Designing a minibinder for a Grx4 family glutaredoxin

The starting design is a helical minibinder of 93 residues, set against a monothiol glutaredoxin of the Grx4 family from a Marinimicrobia bacterium. All structures and binding effects here are computed, not measured.

Target sequence: MVFIKGTKEMPMCGFSATVVNILNMYNLDYEFTNVLEDPNIRLKLSEFSNWPTIPQLFHNGELIGGCDITVELHNSGELKKIFEQ

Starting binder: SPERERLRAQLVALRAALERAARGPLTDDGFDAAVEAMLALRREIRRAGDEELFEELRKLLPMMERLIDQYARERGVDSEKIRARFRAQFFAR

A model of the two together, with the target as the first chain:
Amino acid sequence: MVFIKGTKEMPMCGFSATVVNILNMYNLDYEFTNVLEDPNIRLKLSEFSNWPTIPQLFHNGELIGGCDITVELHNSGELKKIFEQ
Amino acid sequence: SPERERLRAQLVALRAALERAARGPLTDDGFDAAVEAMLALRREIRRAGDEELFEELRKLLPMMERLIDQYARERGVDSEKIRARFRAQFFAR
Repeated sequence: MVFIKGTKEMPMCGFSATVVNILNMYNLDYEFTNVLEDPNIRLKLSEFSNWPTIPQLFHNGELIGGCDITVELHNSGELKKIFEQ
Repeated sequence: SPERERLRAQLVALRAALERAARGPLTDDGFDAAVEAMLALRREIRRAGDEELFEELRKLLPMMERLIDQYARERGVDSEKIRARFRAQFFAR
């Protein structure tokens, strides 16, 4: 699950677009939530994850990170290992 | 060095951005940009191994924490755990 501004086909911010582009490289069937549909989505998400920004990437119910962390994990090869668990 | 001068310019720009964001109501996009800019600059400074620039960046941490409190306050969300998680990420590795 990834929480983004916009959709997988049309991200509405550069940070969301970056994460979507990375995820598409892994050929994953991932779900998304567009936080722009309802401002309460983002607020409840921040309380759940204790992370205040969008995007947010989750794997197996746990926050992996936002844009910066996802980029770092992708570039180090660690993101591939996470998805193989 | 050219890399150090570039990173210092980004640090100056980050400080200015944090100051601008703090003066008014925080938009979602403005807040996200500020947080991501700080984290990206932190990663680049750590990769460069520049302890002096990291200390300069660390001095902005109280300003970012106040911005997190302001963002949360404007939206009725508790900020204590959010600040704690951000601080842990800032000092990670």

The binder's second helix runs from the target's Lys5 and Arg42, past Thr53 and Phe15, to Asp68. Its third helix meets target Arg42 and Leu43, and its fourth lies along the target loop holding Asn50, Trp51 and Pro52. Each variant is made from the best design so far, the baseline, and compared with it. Substitutions are always in the binder.

With asparagine in place of Glu36 and histidine in place of Leu39, does the variant retain less affinity than the baseline?

Prediction: Yes, far less. Glu36 hydrogen-bonds to the backbone of target Cys67 and Asp68, whereas the shorter, neutral asparagine only touches Phe15. Histidine keeps leucine's contacts with target Trp51 and Asp68 but is more polar. Either change could be responsible, and a new hydrogen bond from binder Asp32 to the target's Ile54 backbone does not compensate.

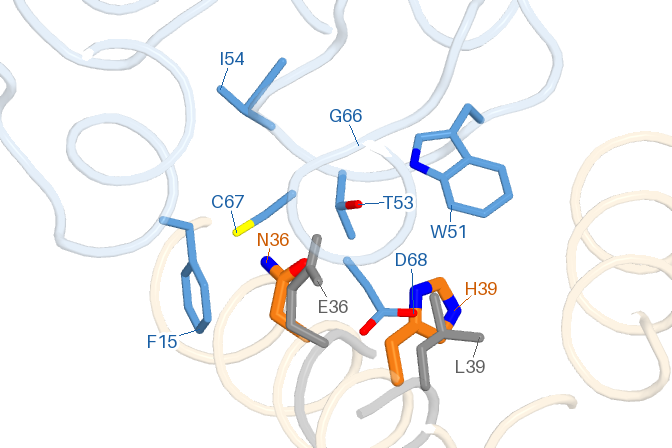
Asn36 and His39 near target Phe15, Trp51, Cys67 and Asp68, with old side chains gray, new ones orange and target residues blue. Throughout, dashed lines are the polar contacts of just the one model drawn; the description keeps to bonds found in a majority of the models.

Does isoleucine in place of Arg85 reduce the binder's hold on the target?

Prediction: Yes, greatly. Arginine hydrogen-bonds to the target's Ser49 backbone and lies against Asn50, Trp51 and Leu63. Isoleucine, unable to make that bond, settles against Ser46, Glu47 and Asn50 through Pro52. The pose shifts, and binder Phe31 leaves target Pro52 and Thr53, suggesting that the arginine helps position the whole binder.

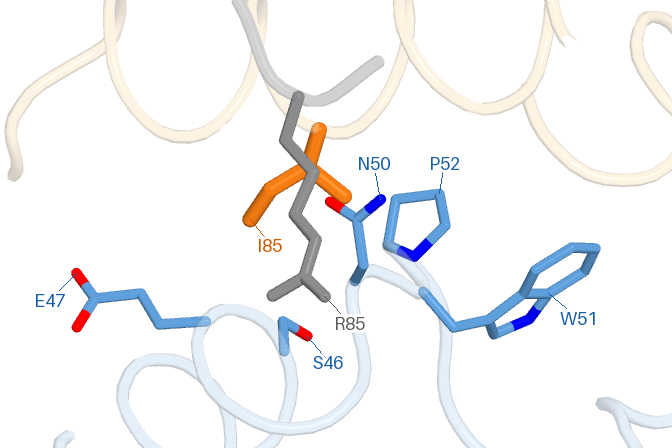
Ile85 near target Ser46, Asn50 and Trp51, with the old binder laid onto the new pose.

Is the binder stronger, weaker or unchanged with alanine in place of Lys59 and histidine in place of Gln89?

Prediction: Stronger, and this becomes the baseline. Position 59 has no lasting target contact either way, while histidine touches target Trp51 and Ile69 as glutamine does. Its ring may suit these nonpolar neighbours, and binder Asp32 gains the bond to target Ile54, but neither substitution can be credited alone.

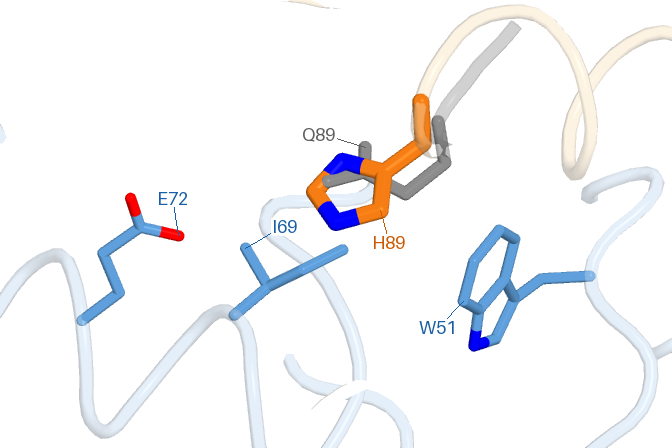
His89 beside target Trp51, Ile69 and Glu72.

Does the variant with leucine in place of Ala21 and isoleucine in place of Asp78 bind more tightly than the baseline?

Prediction: Yes, and both substitutions are carried forward. Neither old residue has a steady target contact, nor does Leu21. Ile78, in a loop, only grazes target Glu47, and binder Ile82 now reaches target Ser46. Removing a negative charge near Glu47 might help, but the contacts explain little.

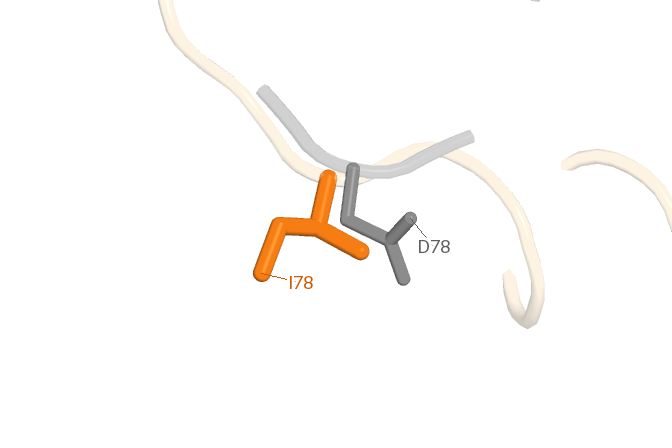
Ile78, with no target residue near enough to be drawn.

Do glutamate in place of Arg43 and methionine in place of Phe86 strengthen or weaken the complex?

Prediction: They weaken it sharply. Arg43 forms a salt bridge with target Asp68; glutamate gives that up and puts a negative charge beside target Glu72. Methionine keeps phenylalanine's contact with target Trp51 and adds Pro52. Charge reversal is the likelier cause, though it is not tested alone.

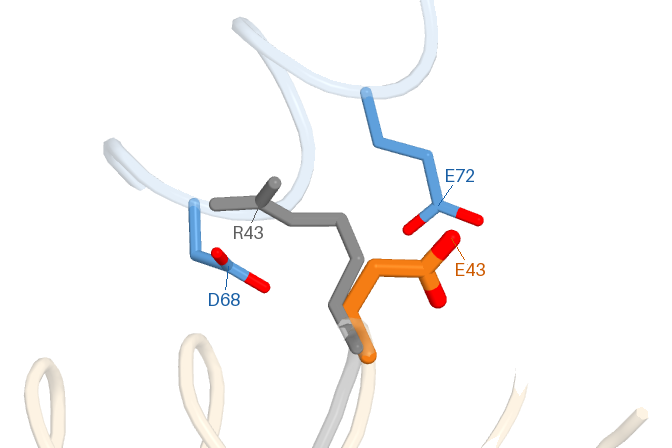
Glu43 near target Asp68 and Glu72.

Does phenylalanine in place of Ala72 leave the binder with less affinity than the baseline?

Prediction: No, with more, and this is the new baseline. Alanine, on the third helix, makes no steady target contact. The phenyl ring reaches target Leu43, Ser46 and Pro52, probably filling space on a largely nonpolar surface. Binder Ile82 also gains contact with target Trp51.

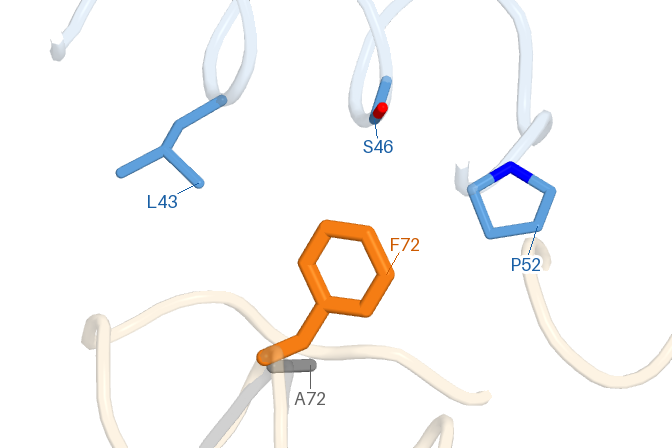
Phe72 against target Leu43, Ser46 and Pro52.

Do lysine in place of Asp32 and tyrosine in place of Ile82 loosen the binder's hold?

Prediction: Yes, severely, and the variant has no reliable pose. In the baseline, Asp32 forms salt bridges with target Lys5 and Arg42, while Ile82 nestles against Ser46 and Asn50 through Pro52. Lysine could be repelled and tyrosine could be too bulky, but their contacts are unknown.

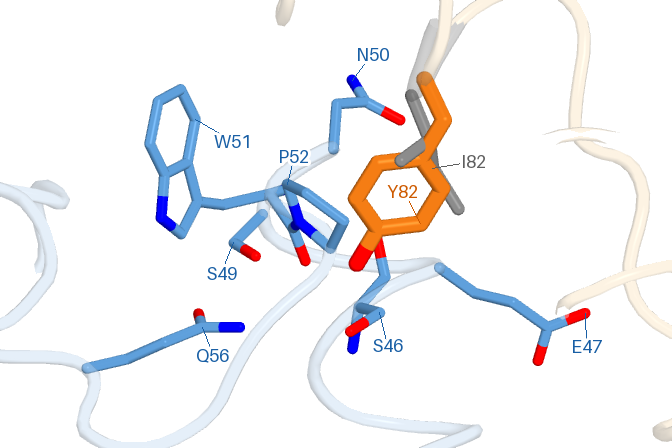
Tyr82 near target Ser46, Asn50, Trp51 and Pro52, with the variant laid onto the earlier pose.

Where do phenylalanine in place of Ile82 and valine in place of Arg85 fall: stronger, weaker or no change?

Prediction: Weaker. Phenylalanine trades isoleucine's contacts with target Trp51 and Pro52 for Glu47. Valine loses the Ser49 hydrogen bond and the reach to Leu63, and binder Val77 parts from target Leu43. Both substitutions may spoil the fit along the target loop.

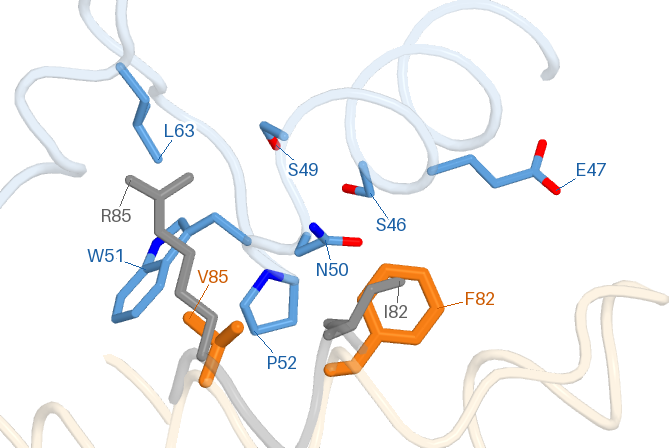
Phe82 and Val85 near target Ser46, Glu47, Asn50 and Trp51.

Is binding tighter with leucine in place of Phe31 and phenylalanine in place of Leu39?

Prediction: No, it is much weaker. Phe31 rests on target Pro52 and Thr53, which the smaller leucine hardly reaches. Phe39 keeps the contacts with target Trp51 and Asp68, but binder Arg85 loses Trp51. A gap at one site and crowding at the other are both plausible.

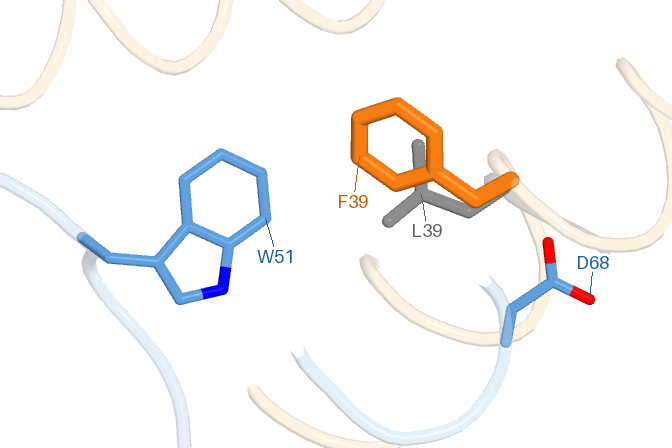
Phe39 beside target Trp51 and Asp68.

Does tyrosine in place of Arg43 strengthen or weaken the complex?

Prediction: It weakens it. Tyrosine still touches target Glu72 but cannot form the salt bridge with Asp68. As the only substitution, it suggests that this acidic patch favors a positive charge.

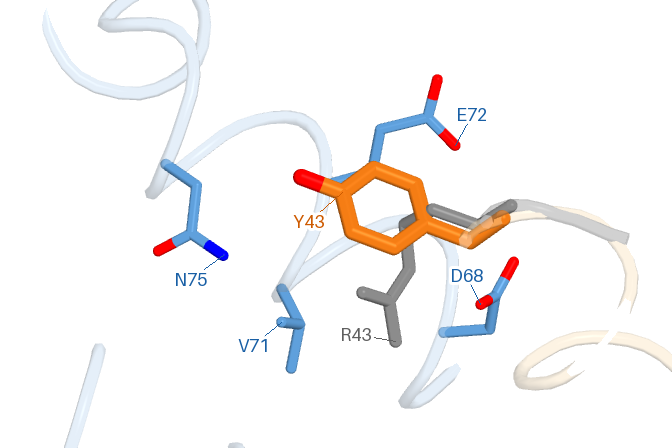
Tyr43 near target Asp68, Val71 and Glu72.

With aspartate in place of Glu36 and phenylalanine in place of Leu39, is less affinity retained?

Prediction: Yes, less. Aspartate keeps the charge and the contact with target Phe15 but, one carbon shorter, loses the backbone bonds to Cys67 and Asp68. Phe39 again touches target Trp51 and Asp68, while binder Ile82 and Phe86 lose Trp51. Reach may matter at 36 and bulk at 39.

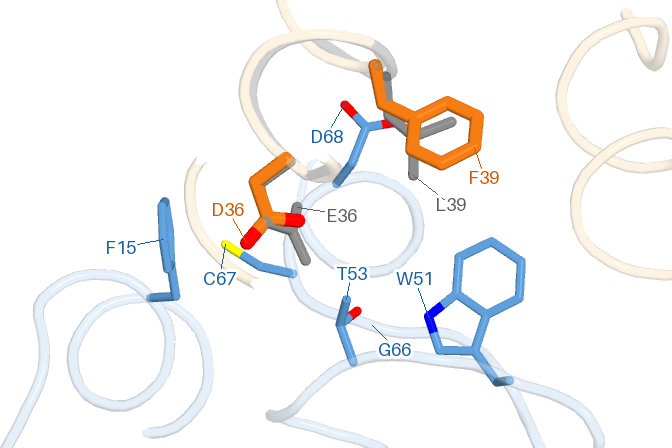
Asp36 and Phe39 near target Phe15, Trp51, Cys67 and Asp68.

Does phenylalanine in place of Arg43 reduce the hold on the target?

Prediction: Yes, the hold is reduced. Like tyrosine, it keeps the contact with target Glu72 and forfeits the Asp68 salt bridge. An aromatic ring, with or without a hydroxyl, seems a poor exchange for the charge.

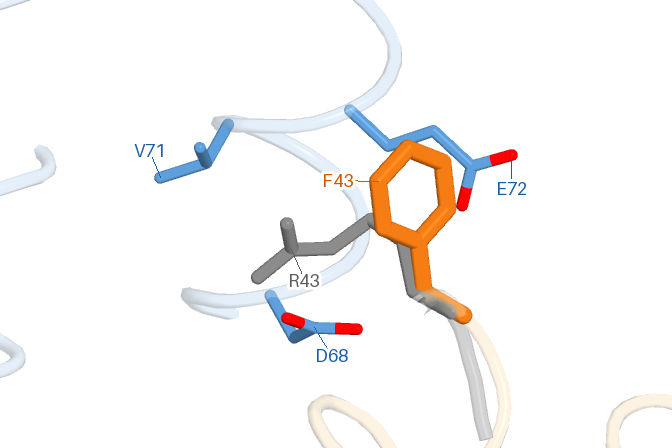
Phe43 near target Asp68, Val71 and Glu72.

Do serine in place of Val35 and asparagine in place of Arg85 make a stronger binder, a weaker one or no difference?

Prediction: A weaker one. Valine sits against target Thr53, which serine only brushes. Asparagine hydrogen-bonds to the target backbone at Asn50 instead of Ser49 and loses Trp51 and Leu63. Both smaller side chains cover less of the target, which may explain the drop.

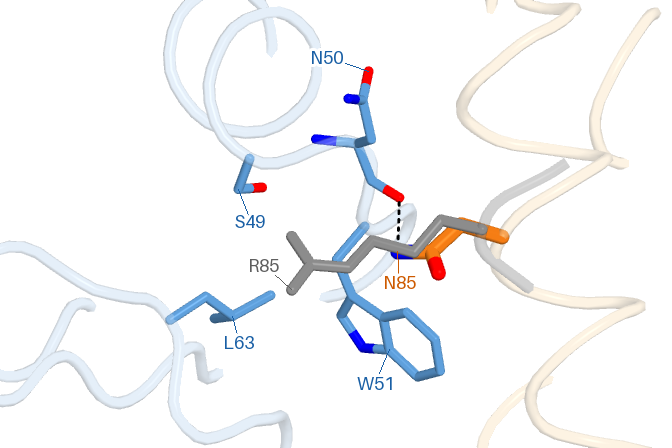
Asn85 near target Ser49, Asn50, Trp51 and Leu63.

Does the variant with methionine in place of Glu36 and tryptophan in place of Tyr71 bind more tightly?

Prediction: No, far more weakly. Methionine reaches target Phe15 and Cys67 but loses glutamate's backbone bonds. Tryptophan leans on target Arg42 and Leu43 without tyrosine's hydrogen bond to Arg42, and binder Arg85 loses target Leu63. Packing apparently cannot replace the polar bonds, though the two effects are not separated.

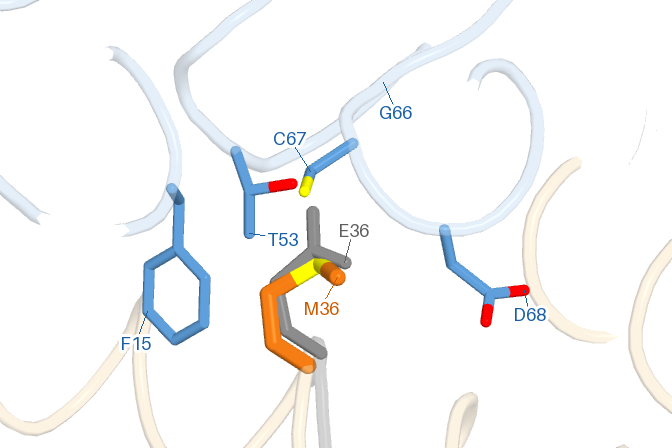
Met36 near target Phe15, Cys67 and Asp68.

Is the complex strengthened or weakened by tryptophan in place of Asp28?

Prediction: Greatly weakened, with no dependable pose. Asp28, on the second helix, forms a salt bridge with target Arg42. Losing that charge, adding a large ring, or both may unseat the binder.

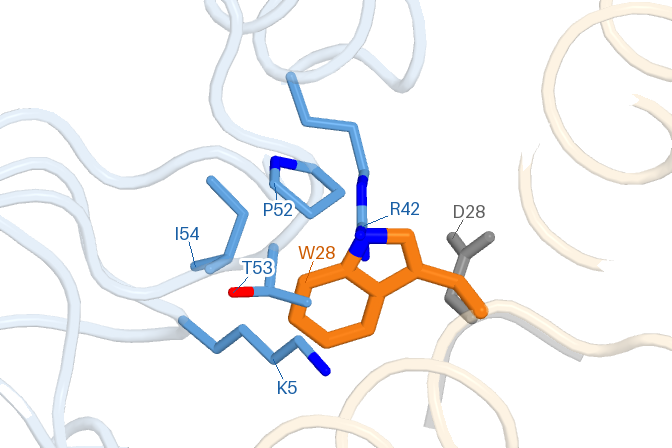
Trp28 near target Lys5 and Arg42, with the variant laid onto the earlier pose.

With phenylalanine in place of Leu39 and glutamine in place of Arg85, does the binder retain less affinity?

Prediction: Yes, it retains less. Glutamine stays on target Asn50 and Trp51 but loses Leu63 and the Ser49 bond. Phe39 keeps leucine's partners, yet binder Ile82 and Phe86 again lose target Trp51. Every Phe39 variant costs the fourth helix some contact with Trp51, hinting at crowding, although each carries a second substitution.

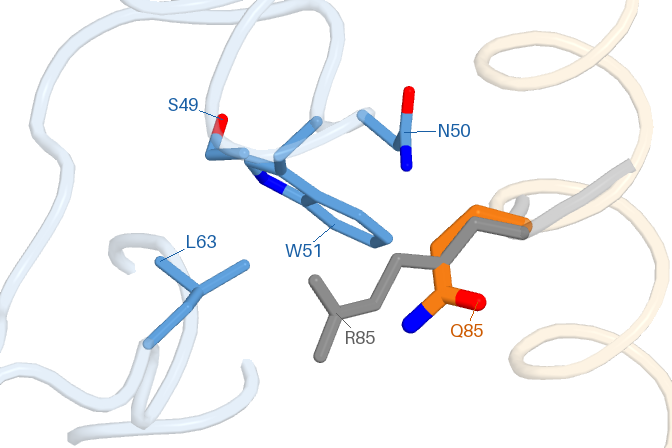
Gln85 near target Ser49, Asn50, Trp51 and Leu63.

The best design overall carries Leu21, Ala59, Phe72, Ile78 and His89. It has a confidently modelled interface and is predicted to bind far better than the starting design.

Final binder: SPERERLRAQLVALRAALERLARGPLTDDGFDAAVEAMLALRREIRRAGDEELFEELRALLPMMERLIDQYFRERGVISEKIRARFRAHFFAR

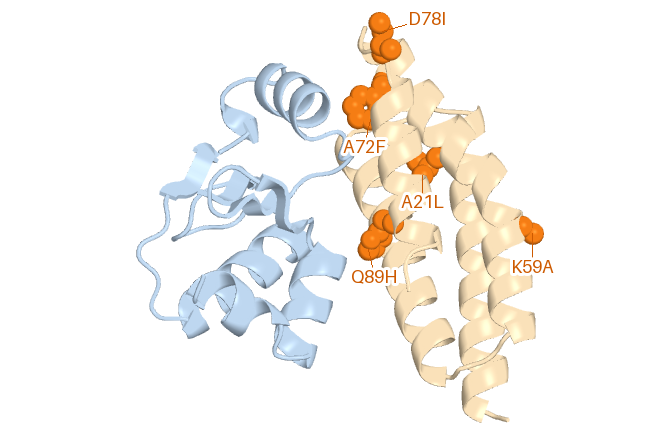
The final complex, with the target pale blue, the binder pale orange and the changed side chains as orange spheres.

The predictions favor a binder that matches the target's charges: aspartates at binder positions 28 and 32 for target Lys5 and Arg42, and arginine at 43 for target Asp68. They also favor long polar side chains that reach the target backbone, Arg85 to Ser49 and Glu36 to Cys67 and Asp68. Between these, binder Phe31, Val35, Leu39, Ile82 and Phe86 cover target Trp51 through Thr53, and Phe72 adds nonpolar contact at target Leu43 and Pro52.

Single substitutions support positions 28, 43, 72 and 85; the others rest on paired changes. The predictions argue against reversing charges, shortening the backbone-binding side chains, shrinking positions 31 and 35, or putting rings at 39 and 82. Added bulk is best supported at 72, where a small residue leaves nearby target surface untouched.